# Shaping a minibinder for a CCL2-like lectin domain

The target was a CCL2-like lectin domain-containing protein from Polyporales fungi. Its binding site combined short strand segments with glycine-rich loops.

Target sequence, possibly one domain of the protein: MSSLPDGDYFIINRALGYTGAKLAITFNGVNQYAAVEPLASPPIQTQIWTIKVSRDKKTFSVTPKGASTDEAGWGSQGSVRVLPAGGYVWSFQDNGDGIIIQDGGLTVYWFVGQAEPGQRVQIGDDKGQPGHRWVLEKA

Starting binder, 67 residues: MSLKQRFIDYGKRLARAVFKDKEQALYRSFMQLLEAAEEATDEQFEKLLKFIRKFLRKVIEYARRNQ

This is the structural model for those sequences.
């Protein structure tokens, strides 16, 4: 998604929570797994992510707003883990039915298996379901 | 050195040979996946191995198209 401006965003899953709540990716601390929680109102900093284009002009880093030296990266459990910056890159693509978030090689997808608070952001195959699609809202 | 680590090291050497001096998103993402795999338990590695195989197919395709 070459037209995505650098900036601060909420990253919201297309699958709504049980009560109809929007579920936003939430920073749980360095070396912790990112998970979805109900989008807070008023907004909270731990749900804000700085998305910035990489030098390749095609991929992006994803950084918690309150932890500028950290990035969304690969966890050993096959899910998104916030780690000290190591040049982790991700692809954002508008798929018509929402935003697809993938590794830089366009191989596997960010998704939530169940639209429930506390569910980790997983990485795996696309199943074309709302849990595999995202909405970026400017923070 | 475990079989897991030998496989991971082989993947890294293959990627370096294919991409050489070219920094590409596929290369960076594959190397980062392999680094995550080094920290994986044997059980976790089996899940990551499915992803590693998908990346390997793409790396081989890239090599074929560029050689």
């Amino acid at each position: 998604m070459s037209s995505l401006p650098d900036g601060d965003y909420f990253i919201i899953n297309r699958a709504l929570g049980y009560t109809g709540a929007k579920l936003a990716i939430t920073f749980n601390g360095v070396n912790q797994y990112a998970a979805v929680e109900p989008l807070a109102s008023p907004p909270i900093q731990t749900q804000i992510w700085t998305i910035k284009v990489s030098r390749d002009k095609k991929t992006f880093s994803v950084t918690p707003k309150g932890a500028s030296t950290d990035e969304a990266g690969w966890g050993s459990q096959g899910s998104v883990r916030v780690l000290p910056a190591g040049g982790y890159v991700w692809s954002f693509q508008d798929n018509g039915d929402g935003i697809i978030i993938q590794d830089g090689g366009l191989t596997v997808y960010w998704f939530v298996g169940q639209a429930e608070p506390g569910q980790r952001v997983q990485i795996g195959d696309d199943k074309g379901q709302p849990g595999h699609r995202w909405v970026l809202e400017k923070a | 050195m475990s079989l897991k680590q030998r496989f991971i090291d082989y993947g890294k050497r293959l990627a370096r040979a294919v991409f050489k001096d070219k920094e590409q998103a596929l290369y960076r993402s594959f190397m980062q996946l392999l680094e995550a795999a080094e920290e994986a338990t044997d059980e976790q590695f089996e899940k990551l191995l499915k992803f590693i195989r998908k990346f390997l197919r793409k790396v081989i395709e890239y090599a074929r198209r560029n050689q």

The binder's second helix lay against target W74, G87 to V89, G104 and G105. Its third helix met target W74, S76, Q77, the loop from D103 to V108, and I123 to D125. All structures and effects on binding were computed, not measured. Each variant was made from the running best, initially the starting binder, and compared with it.

## Q32N and K54F

Q to N at position 32, with K to F at position 54, gave a large predicted loss. The shorter N32 still touched target Y88 but lost the hydrogen bond to the target's G87 backbone. F54 stayed against target T107 but could not form lysine's salt bridge with target D125, which paired with binder K50 instead.

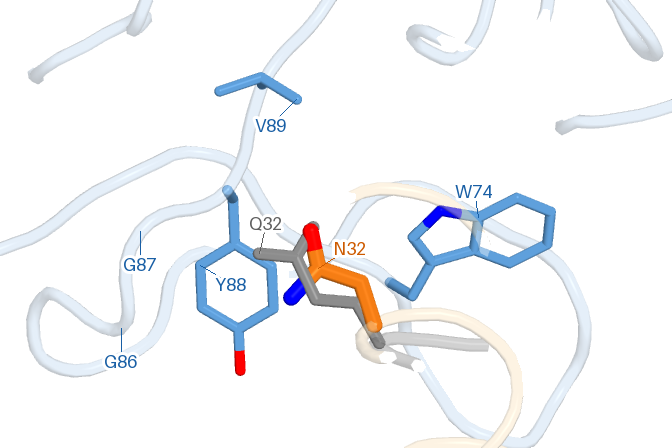
Q32N near target G87 and Y88, with the old side chain gray, the new one orange and target residues blue. Throughout, dashed lines are the polar contacts of just the one model drawn; the text follows the consensus of the predictions, so the two can differ.

## L33Q and A40I

A large predicted loss followed L to Q at position 33 and A to I at position 40. Binder L33 had rested on target W74, while A40, in a loop, had grazed target S76. The variant could not be placed reliably, so a penalty for putting polar glutamine against tryptophan is only an inference.

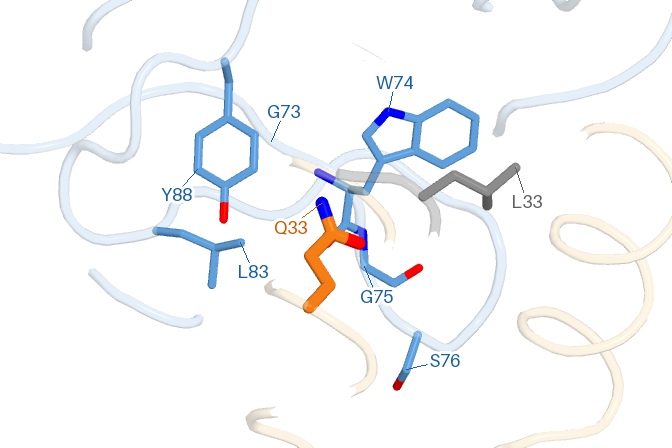
L33Q, overlaid on the earlier pose, near target W74.

## R28F and F55W

R to F at position 28 and F to W at position 55 brought a large predicted loss. Binder R28 had hydrogen-bonded to the target's G87 backbone, which phenylalanine cannot do. Binder F55 had fitted among target W74, D103 and T107, perhaps leaving tryptophan little room, but no dependable pose emerged.

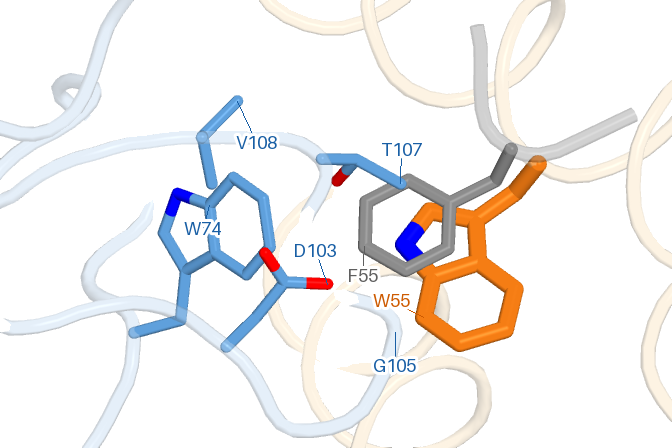
F55W among target W74, D103 and T107.

## A25K and E39L

Changing A to K at position 25 and E to L at position 39 caused a large predicted loss. K25 reached target T59 and bonded to the target's G104 backbone, while position 39 stayed peripheral. However, binder F55 left target W74 and binder K58 stopped leaning on target T107, suggesting a shifted fit.

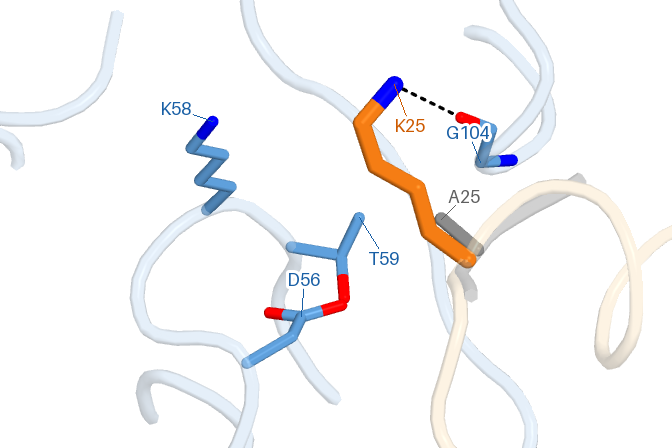
A25K beside target T59 and G104.

## R28Y and E39K

R to Y at position 28, with E to K at position 39, produced a predicted loss. Tyrosine kept neither arginine's bond to target G87 nor its contact with target V89. Position 39 hardly touched the target in either form, making position 28 the likelier cause.

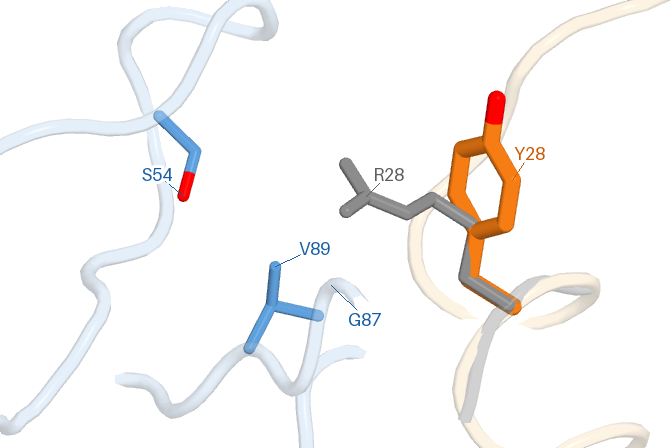
R28Y near target G87 and V89.

## S29V and L48T

For S to V at position 29 and L to T at position 48, the predicted loss was large. Valine lacks the hydroxyl that suited serine to bonding with the target's G104 backbone, and threonine offers target S76 less surface than leucine. The new pose was too uncertain to test either explanation.

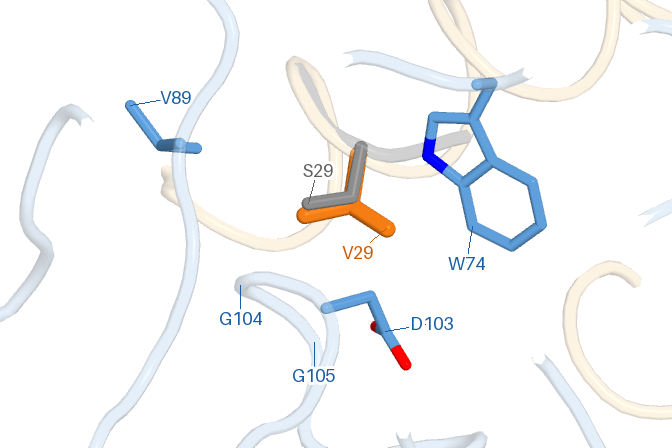
S29V, overlaid on the earlier pose, near target G104.

## A25V and K47G

A to V at position 25 and K to G at position 47 led to a large predicted loss. V25 added target D56 and T59, but G47 gave up the bond to the target's Q77 backbone. The second helix gained contacts as the third lost them, possibly because the binder tilted or glycine loosened its helix.

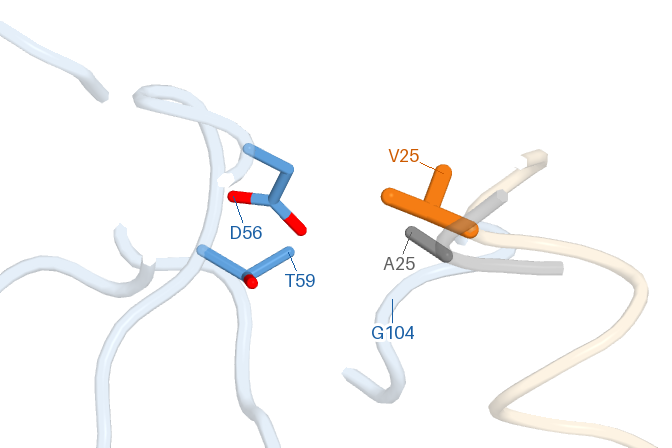
A25V beside target D56, T59 and G104.

## Q44L and K54Q

A large predicted loss came with Q to L at position 44 and K to Q at position 54. These mutations removed a hydrogen-bonding partner for target S76 and the positive charge facing target D125. Either could have mattered, and the variant had no trustworthy pose.

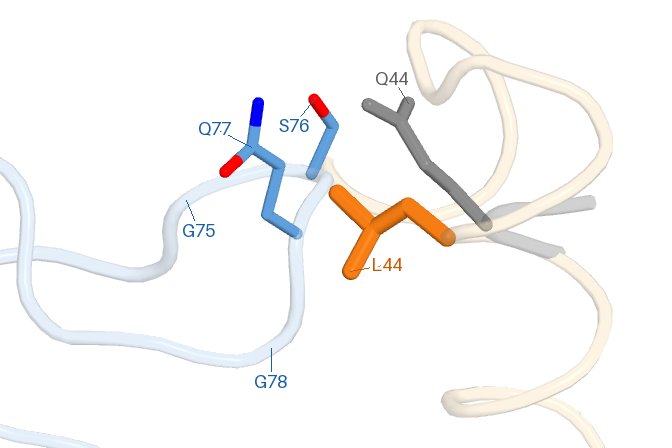
Q44L, overlaid on the earlier pose, near target S76 and Q77.

## A25L and Q44H

Pairing A to L at position 25 with Q to H at position 44 gave a large predicted loss. L25 added target T59, while H44 kept target Q77 but lost S76. Binder F55 again parted from target W74, as in the earlier variants that enlarged position 25.

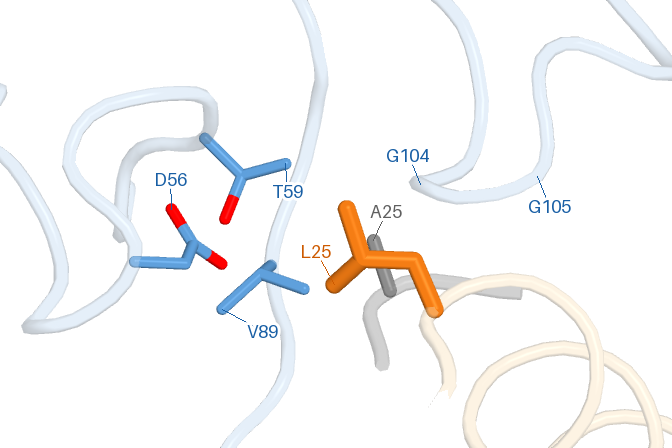
A25L beside target T59 and G104.

## Q44E and K47I

Q to E at position 44 and K to I at position 47 brought a predicted gain. Glutamine had hydrogen-bonded only to target S76, whereas glutamate, with the same reach and two accepting oxygens, also bonded to target Q77. I47 lost lysine's backbone bond and merely brushed target Q77 and G78. Both mutations entered the running best, their separate effects unknown.

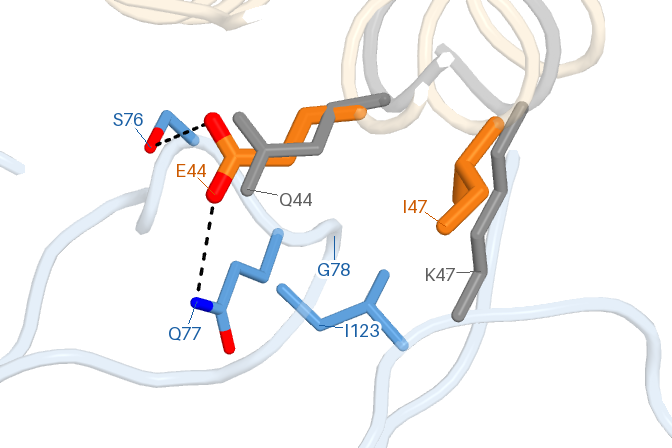
Q44E and K47I near target S76, Q77 and G78.

## R28S and A36Q

With R to S at position 28 and A to Q at position 36 came a large predicted loss. Q36 kept target W74 and added S76, but S28 had no lasting contact. Serine was probably too short to reach target G87 and V89.

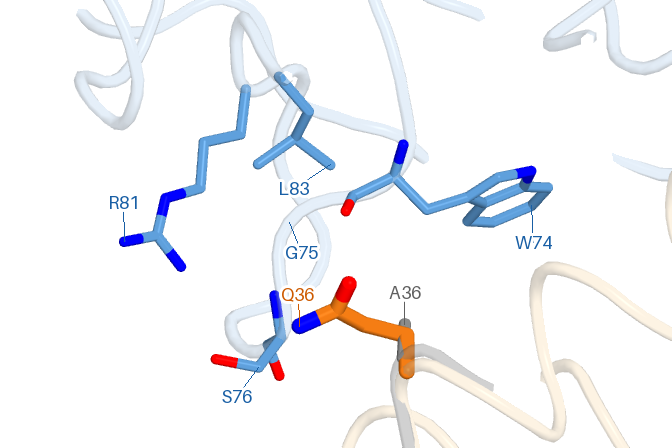
A36Q beside target W74 and S76.

## A25V and E44D

A to V at position 25, with E to D at position 44, yielded a predicted loss. V25 again reached target D56 and T59, while binder L26 left target G105. Aspartate kept glutamate's charge but lost the hydrogen bonds to target S76 and Q77, suggesting that length mattered.

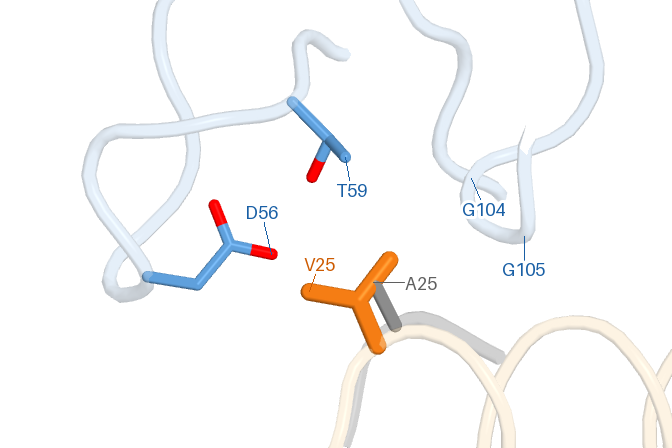
A25V near target D56, T59, G104 and G105.

## E44Q and F55L

E to Q at position 44 and F to L at position 55 left predicted binding about level. Q44 retained the bond to target S76 but not Q77, and L55 touched target D103 and T107 but not W74. Neither lost contact appeared essential, although opposing effects could have cancelled. The running best kept E44 and F55.

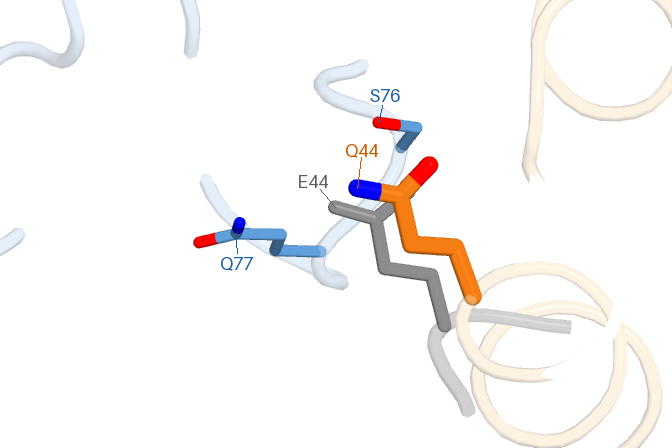
E44Q beside target S76 and Q77.

## S29N and K54H

S to N at position 29 and K to H at position 54 caused a large predicted loss. Serine had nestled against target D103 and bonded to G104, where asparagine may be too bulky. Histidine, mostly uncharged, would poorly replace lysine opposite target D125. Without a reliable pose, both readings remained tentative.

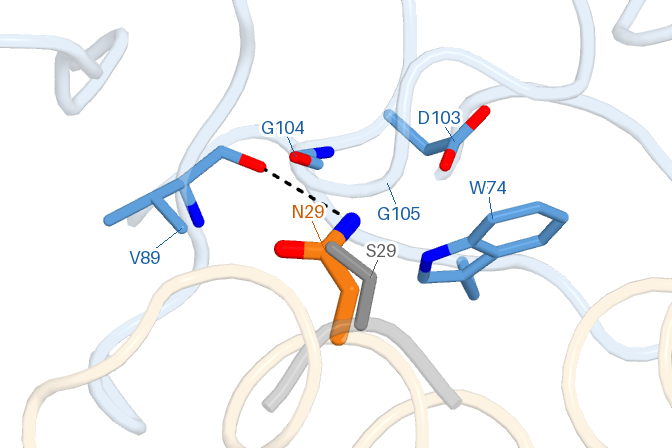
S29N near target D103 and G104.

## L3A and Q32H

A predicted gain followed L to A at position 3 and Q to H at position 32. Position 3, in the first helix, had no persistent target contact before or after. H32 exchanged glutamine's backbone bond to target G87 for one to G86 and lay against target G87 and Y88. Its flat, polar ring plausibly suited this loop, though it was not tested alone. Both mutations were carried forward.

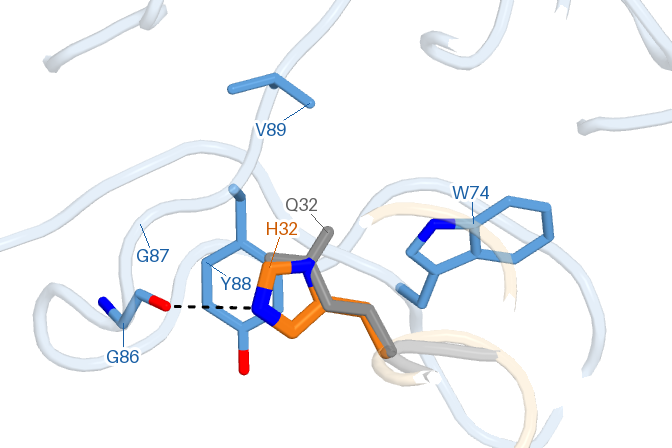
Q32H beside target G86, G87 and Y88.

## R28Q and A40Q

R to Q at position 28, with A to Q at position 40, produced a large predicted loss. Q28 only skimmed arginine's partners, target G87 and V89. Q40 settled on target S76, while binder E44 lost its bonds to target S76 and Q77, suggesting competition for that spot.

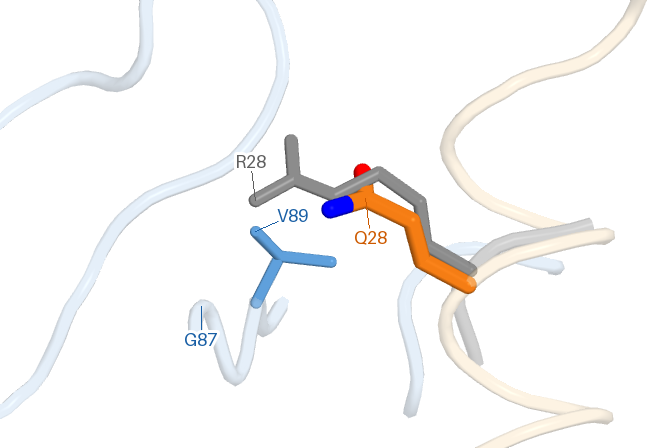
R28Q near target G87 and V89.

## F51M and F55L

F to M at position 51 and F to L at position 55 gave a predicted gain. M51 kept target V108 and I123 and traded G124 for W74, which position 55 released while retaining target D103 and T107. Flexible methionine may have filled space left by the smaller leucine. Elsewhere, binder E23 gained a salt bridge with target R55, and binder K58 stopped resting on target T107. Both mutations were kept.

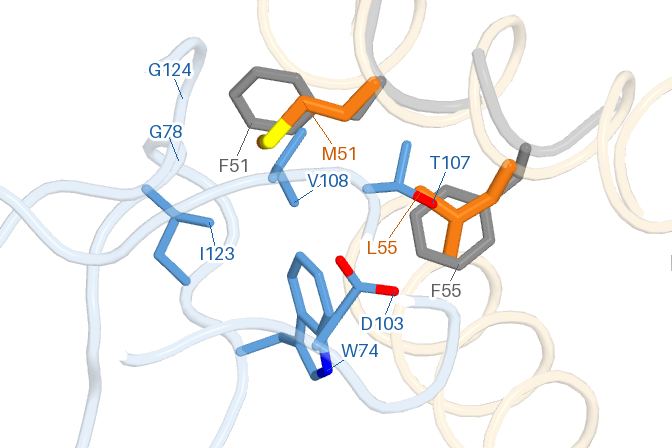
F51M and F55L among target W74, D103, T107, V108 and I123.

## The overall best design

The last running best carried L3A, Q32H, Q44E, K47I, F51M and F55L. It showed a large predicted gain over the start, with a confidently modelled interface.

Final sequence: MSAKQRFIDYGKRLARAVFKDKEQALYRSFMHLLEAAEEATDEEFEILLKMIRKLLRKVIEYARRNQ

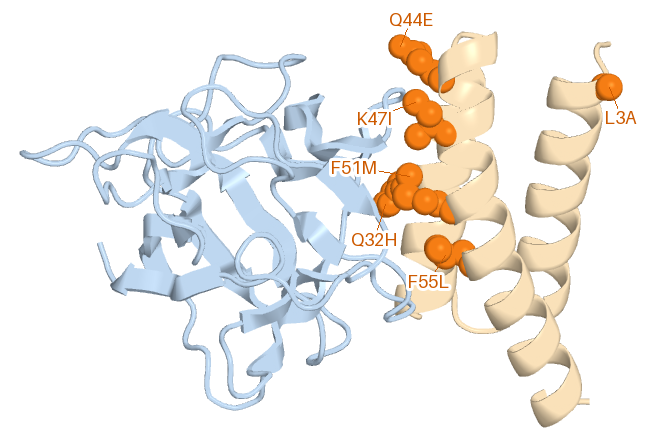
The final complex, with the target pale blue, the binder pale orange and changed side chains as orange spheres.

## What this target wants

The predictions favored nonpolar cover for target W74, V108 and I123, supplied by binder L33, A36 and M51, with L55 against target D103 and T107.

Around that patch, they favored polar side chains of suitable length: small S29 bonding to the target's G104 backbone, H32 along target G86 to Y88, E44 (or perhaps glutamine) reaching target S76 and Q77, and positive K54 facing target D125. Long R28 also seemed worth keeping, although it finally touched only target V89.

The predictions disfavored enlarging binder position 25 or 40, shortening position 44, and replacing R28, S29 or K54. Because mutations always came in pairs, these preferences are inferences rather than isolated effects.